Scientist: The target is TusA, a sulfurtransferase from Alphaproteobacteria, with this sequence: MKADLEIDAIGLLCPLPVLRLRKRIQALEPGQVACLRADDPAAVVDVPHYCNESGNGFIEMQEADGHMAFYVRKA

The starting binder is a nanobody: EVQLVESGGGLVQPGGSLRLSCTASGMISNIFAMGWYRQAPGNQRELAATITSSGGKIYADSVKGRFTISRDKNTVYLQMNSLKPEDTAVYYCHLILNPGEYKVNLYWGQGTQVTVSS

Folding the sequences together gives this model.
């Protein structure tokens, strides 16, 4: 899946990956897609939870080499 | 309404084993992830293990090699081997649904106590 913004949070632990996503996604226009890359296991729940709280859209997670790629749609 | 029912907790000696199960019932579609968080007294709730819709298995470092997660349809299992006193916690089942339209639904069970003590 393609993204309009790539956000590197590999090596960061809760709550930092979601905080970085929250900050960086503000630069996107509604409908654009951010990809958050994280290897903290907690992100599997934290990213969907953030999407519910913020109103941004959870699209999917893809497994990548050594990490997870979360695709989130700016609301 | 979606409900999560956990079972399999209990008291066990160090080095022992337990098998947790959690069944999701109700309108269950498009499971993104099912798994287990745990919370010891005085601590924050933390991930123990999760299995994703693609079959990916994600473990906390503290349980790798000792815990095994698996899923059969709407039931997730956690096989816990070589249990340590540090594993003592309430284990909460979690379920994440991704039904589409950019929305997700998160559900939590009521918890099952696991106590590892001699």
């Amino acid at each position: 899946m393609k993204a309009d913004l790539e956000i590197d949070a590999i090596g960061l632990l809760c709550p930092l990956p979601v905080l970085r996503l929250r900050k960086r996604i503000q630069a996107l226009e509604p409908g654009q897609v951010a990809c958050l890359r994280a290897d903290d296991p907690a992100a599997v729940v934290d990213v969907p939870h953030y999407c519910n709280e913020s109103g941004n859209g959870f699209i999917e997670m893809q497994e990548a080499d050594g990490h997870m790629a979360f695709y989130v749609r700016k609301a | 309404e979606v409900q999560l029912v956990e079972s399999g907790g209990g008291l066990v000696q160090p080095g022992g084993s337990l098998r947790l199960s959690c069944t999701a019932s109700g309108m269950i579609s498009n499971i993104f992830a099912m798994g287990w968080y745990r919370q010891a007294p005085g601590n924050q709730r933390e991930l123990a293990a999760t299995i994703t819709s693609s079959g990916g298995k994600i473990y906390a470092d503290s349980v790798k090699g000792r815990f095994t997660i698996s899923r059969d349809k709407n039931t997730v299992y956690l096989q816990m081997n070589s249990l340590k006193p540090e594993d003592t916690a309430v284990y909460y089942c979690h379920l994440i649904l991704n039904p589409g339209e950019y929305k997700v639904n998160l559900y939590w069970g009521q918890g099952t106590q696991v106590t590892v003590s001699s």

Where does it sit?

Colleague: Against a target helix running through P41, V45 and P48, and the neighbouring strands bearing F58, M61 and E63. Numbering is sequential along each chain, with no antibody scheme. Every structure and outcome here is a model's prediction, with no experiment behind it.

Scientist: The best design so far is the template for each variant. What if we mutate the binder's CDR1 from F to R at position 32, and its CDR3 from H to V at 94, I to W at 96 and L to Y at 106?

Colleague: The modelled interaction gets much weaker, with no reliable placement of the binder. The original residues cover the target's V44, V45, P48 and F58. Charge and extra bulk may disrupt that nonpolar fit, but the mutations can't be judged separately.

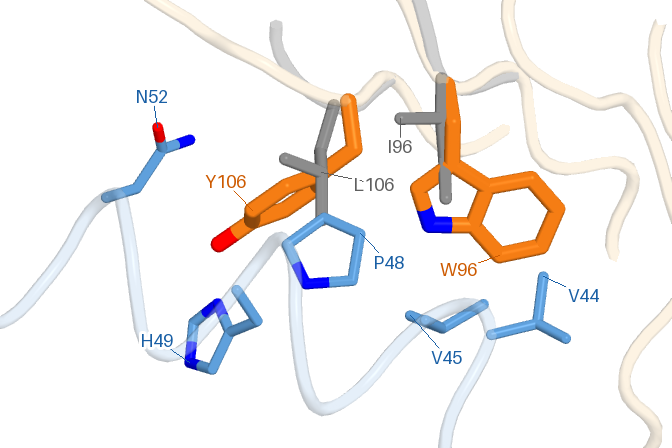
L106Y and I96W laid onto the template's pose near target V45, P48 and H49, with old side chains gray, new ones orange and target residues blue. Throughout, dashed lines are the polar contacts of just the one model drawn; the text goes by what most predictions agree on, which may be fewer bonds.

Scientist: How about S to L at 29, T to L at 52, G to R at 56 and K to P at 103?

Colleague: That greatly weakens the modelled interaction. In CDR2, L52 reaches target V44 and R56 forms a salt bridge with target E63, but the binder's Y102 loses its backbone hydrogen bond to target F58. Positions 29 and 103 make no lasting contact, though proline might reshape CDR3.

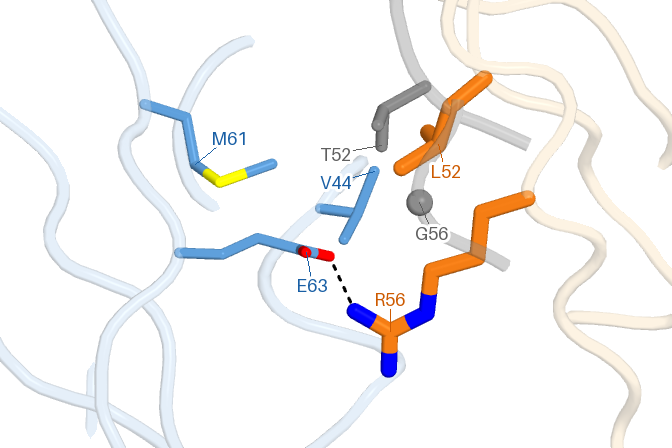
T52L and G56R near target V44, M61 and E63.

Scientist: And T to I at 52, G to S at 56, H to F at 94 and N to F at 98?

Colleague: The modelled interaction gets stronger, and this becomes the template. I52 rests against target M61 and E63, which threonine only grazed, and S56 hydrogen-bonds to E63. F94 keeps the contact with target V45, while F98 trades a hydrogen bond to target I59's backbone for nonpolar contact. This variant alone can't apportion the credit.

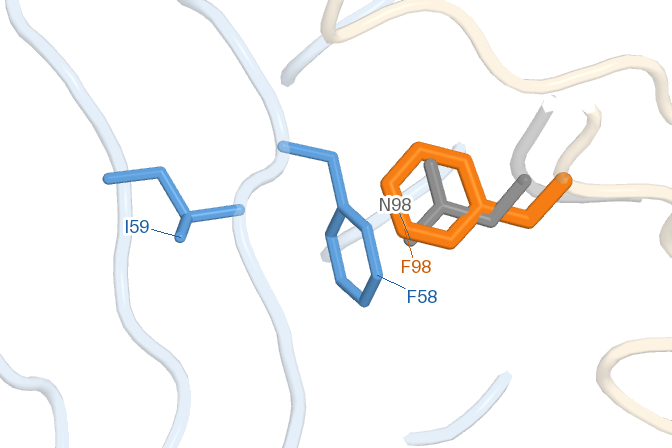
N98F beside target F58 and I59.

Scientist: What about F to Y at 32, F to S at 94, Y to T at 102 and L to P at 106?

Colleague: It is far weaker in the model, with no dependable pose. A hydroxyl is added where F32 meets target F58 and M61, and three other contacting side chains shrink. Any of these could be responsible.

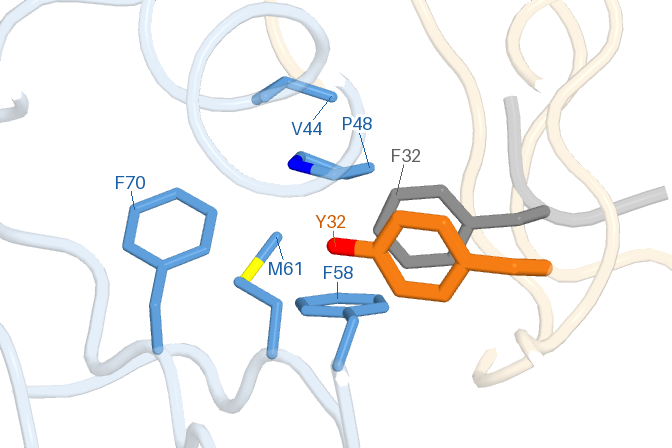
F32Y near target V44, F58 and M61.

Scientist: Just L to I at 106?

Colleague: Predicted strength is about unchanged, so leucine stays. Isoleucine meets the same target residues, P48 and H49, although the binder's I96 loses touch with P48. A similarly sized aliphatic group seems to serve here.

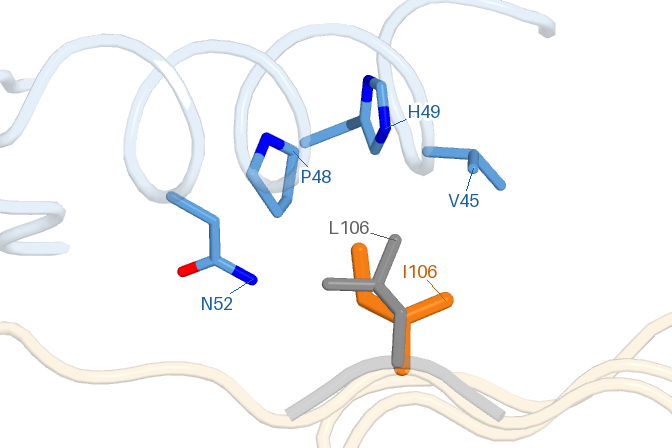
L106I beside target P48 and H49.

Scientist: What does reverting S to G at 56 do?

Colleague: It weakens the modelled interaction. Glycine has no hydroxyl to offer target E63, and the binder's T50 also loses target V44. That suggests serine's hydrogen bond is useful.

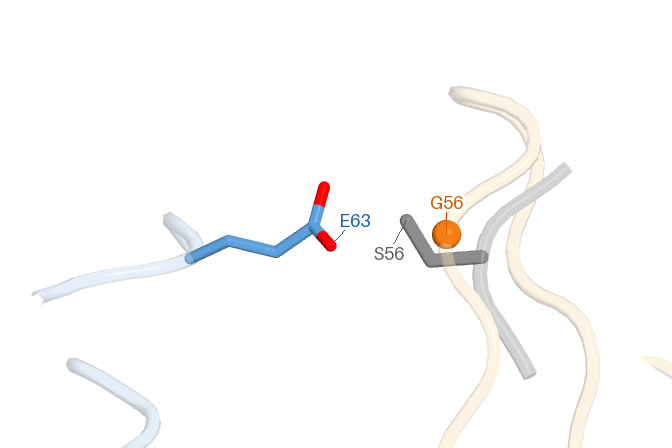
S56G beside target E63.

Scientist: Suppose CDR3 goes from F to E at 98, Y to V at 102, V to T at 104 and L to F at 106?

Colleague: The modelled interaction becomes much weaker, and the binder's placement is uncertain. Positions 98 and 104 originally lie against target F58, so added polarity may be costly, but the other two mutations also alter contacting residues.

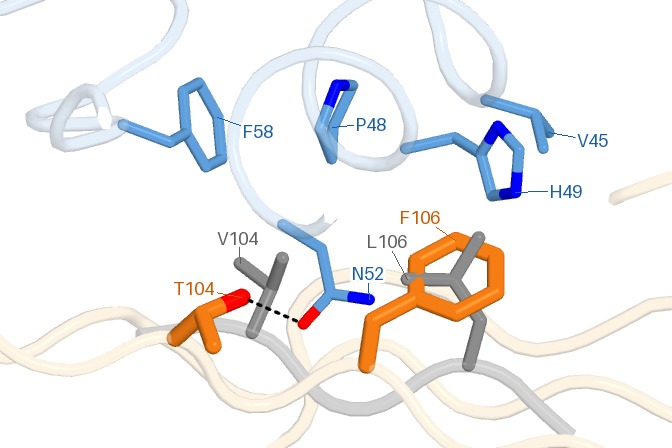
L106F and V104T near target P48, H49 and F58.

Scientist: Then S to R at 54, Y to W at 59, F to L at 94 and Y to W at 102?

Colleague: We get a much weaker modelled interaction. R54 exchanges a hydrogen bond to target E63 for a salt bridge with target E60 and a bond to M61's backbone. W59 still only brushes target P41, and L94 keeps V45. W102 retains target I59 but loses tyrosine's hydrogen bonds to F58 and R73, one possible cause.

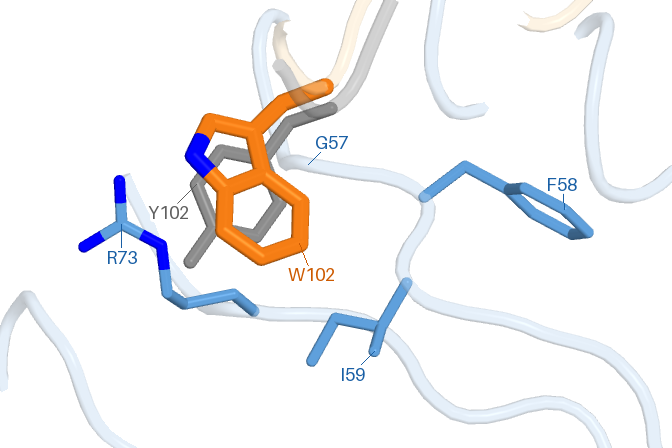
Y102W near target F58, I59 and R73.

Scientist: And F to Y at 98 alone?

Colleague: The modelled interaction holds about level, and the template stands. Tyrosine keeps the contacts with target F58 and I59 and adds hydrogen bonds to their backbone. Those may only repay the cost of taking the hydroxyl out of water.

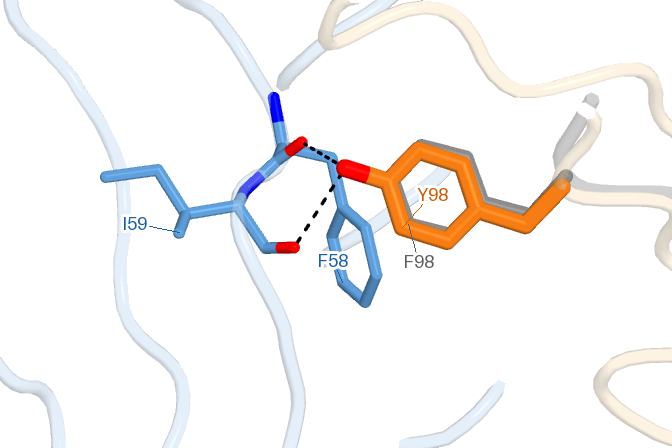
F98Y beside target F58 and I59.

Scientist: What follows from F to K at 98, V to A at 104, N to P at 105 and L to D at 106?

Colleague: A large weakening of the modelled interaction. K98 finds no stable partner, A104 and D106 both lose target P48, and P105 merely skims target N52. Stripping nonpolar cover from the helix is a plausible explanation.

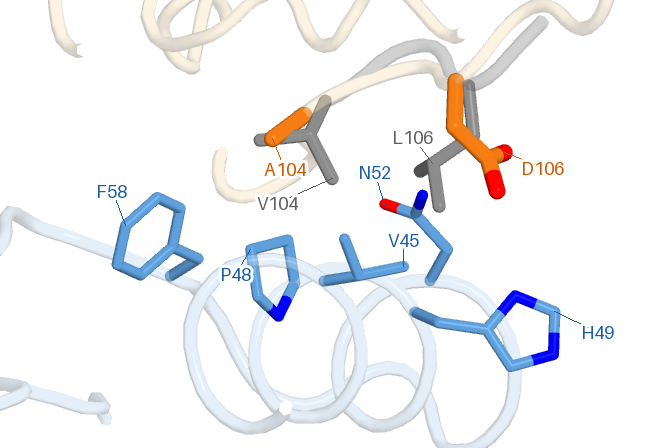
V104A and L106D near target P48, H49 and N52.

Scientist: How about T to K at 50, F to L at 94, F to L at 98 and Y to F at 102?

Colleague: The prediction is far weaker and yields no trustworthy pose. Lysine brings charge where threonine meets target V44, and F102 lacks the hydroxyl that can bond to target R73. Neither these nor the smaller leucines can be singled out.

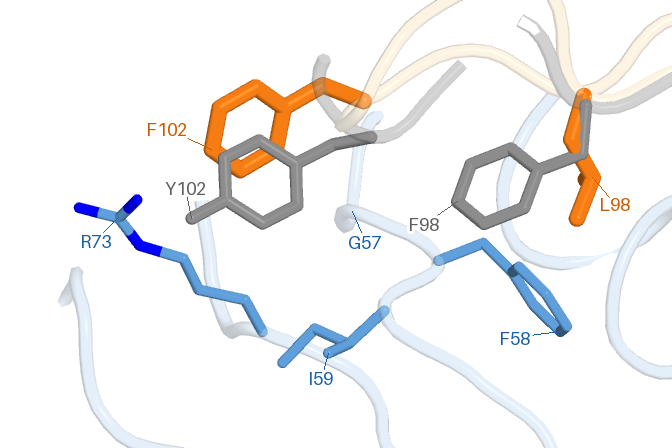
Y102F and F98L laid onto the template's pose near target F58, I59 and R73.

Scientist: Only L to A at 106?

Colleague: The modelled interaction gets much weaker. Alanine loses leucine's contacts with target P48 and H49. Since isoleucine is tolerated, this position appears to need enough nonpolar length to reach the helix.

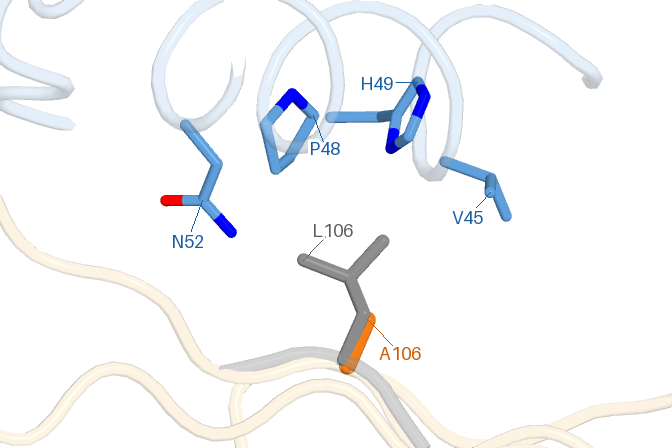
L106A near target P48 and H49.

Scientist: And I to V at 96?

Colleague: Weaker, in the model. Isoleucine spans target V45 and P48, whereas valine, one carbon smaller, keeps only P48. The missing carbon probably leaves a gap.

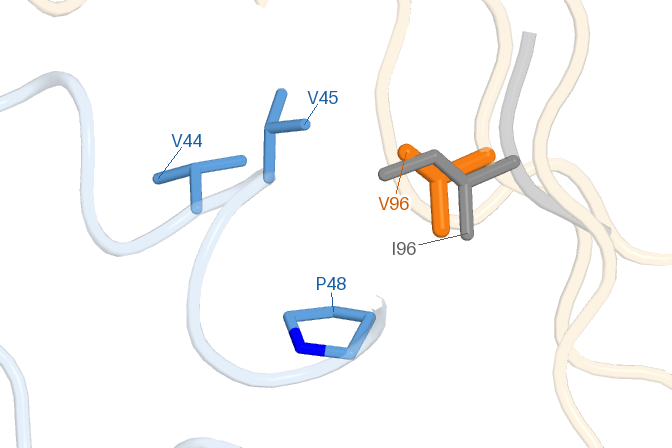
I96V near target V45 and P48.

Scientist: What about I to K at 58, in CDR2?

Colleague: That strengthens the modelled interaction, giving a new template. Lysine keeps the contact with target P41, adds M68 and forms a salt bridge with E63, though the binder's I52 loses E63. Its hydrocarbon stem seems to do isoleucine's job while its charged tip reaches the acid.

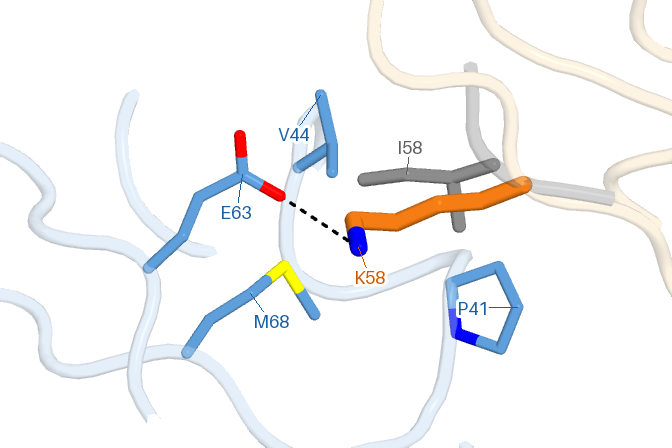
I58K near target P41, E63 and M68.

Scientist: Now A to F at 33, S to R at 56, F to I at 98 and V to S at 104?

Colleague: The modelled interaction is much weaker, with no settled pose. A ring at 33 might crowd target V44, R56 replaces the serine bonded to target E63, and S104 offers target P48 and F58 less nonpolar surface. The cause remains unresolved.

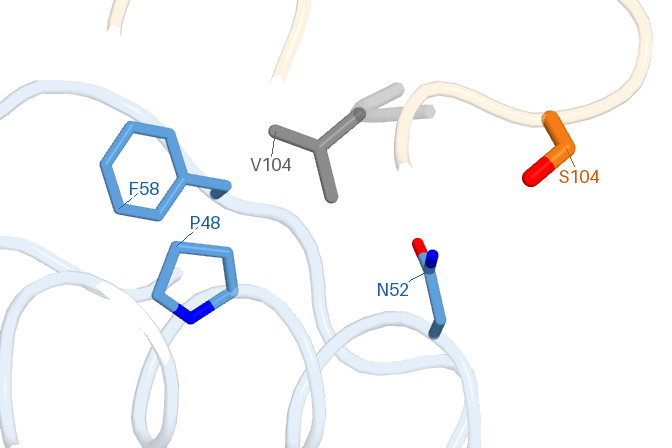
V104S laid onto the template's pose near target P48, N52 and F58.

Scientist: What does F to I at 98 do by itself?

Colleague: The modelled interaction gets stronger, so isoleucine joins the template. It keeps target F58 and swaps I59 for P48. The binder's F32 gains target V44 and P48, and I52 gains V44, suggesting a closer fit on the helix. That apparently outweighs losing the hydrogen bonds from binder S54 to target E63 and from binder Y102 to target F58. A useful mutation can thus hide within a weaker combination.

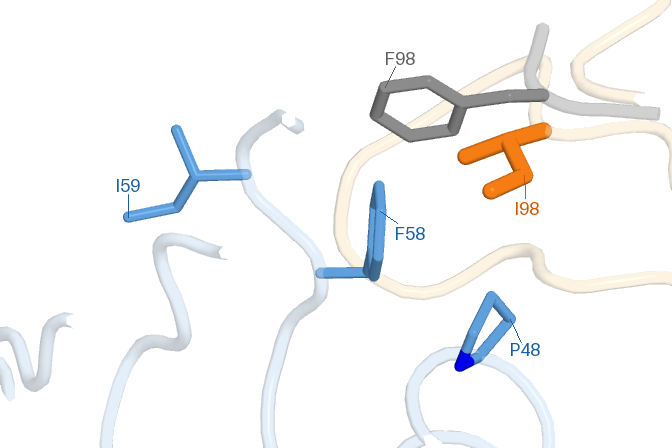
F98I near target P48, F58 and I59.

Scientist: And T to Q at 50?

Colleague: The modelled interaction weakens. Glutamine keeps target V44 and adds a hydrogen bond to P41's backbone. Other contacts shift both ways, with binder F32, L47 and I52 losing target P48, A42 and M61 respectively. The longer side chain may unsettle its neighbours.

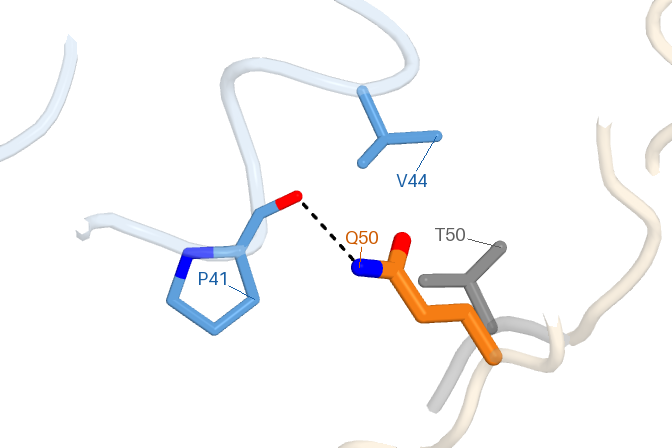
T50Q beside target P41 and V44.

Scientist: What about Y to E at 102?

Colleague: There is little change in predicted strength, so tyrosine stays. It lies against target N56 and G57, whereas E102 forms a salt bridge with target R73 and a backbone bond with F58. The binder's E101 already makes both in the template, so the loop seems to hand an existing role to a neighbour.

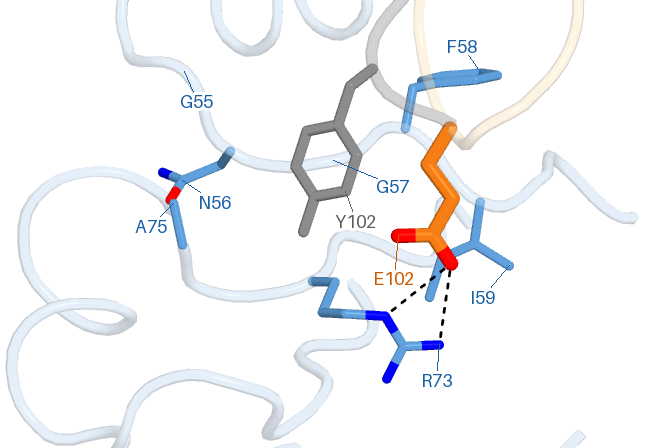
Y102E near target G57, F58, I59 and R73.

Scientist: Which design is best overall?

Colleague: The one with I52, S56, K58, F94 and I98. Its modelled interaction is much stronger than the start's, and its interface is confidently predicted. Its sequence is: EVQLVESGGGLVQPGGSLRLSCTASGMISNIFAMGWYRQAPGNQRELAATIISSGSKKYADSVKGRFTISRDKNTVYLQMNSLKPEDTAVYYCFLILIPGEYKVNLYWGQGTQVTVSS

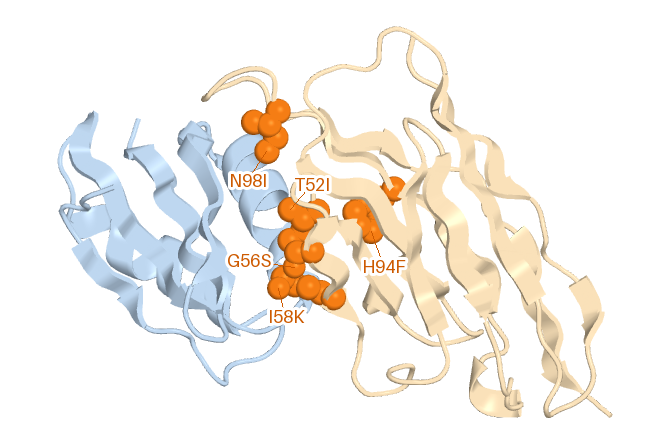
The final complex, with the target pale blue, the binder pale orange and side chains that differ from the start as orange spheres.

Scientist: So what does this target want from a binder?

Colleague: The predictions favor nonpolar cover over target V44, V45, P48, F58 and M61, supplied by binder F32, Y37, I52, F94, I96, I98 and V104. Single mutations support isoleucine at 96 and 98, leucine or isoleucine at 106, and compact threonine at 50. The other positions in that cover are less directly tested.

Around it, they favor serine at 56 and lysine at 58 facing target E63, and the best models have a CDR3 glutamate meeting target R73 while its backbone pairs with F58. Avoid shortening 96 or 106, glycine at 56 and glutamine at 50, and don't expect an extra hydrogen bond or salt bridge to make up for a poorer nonpolar fit.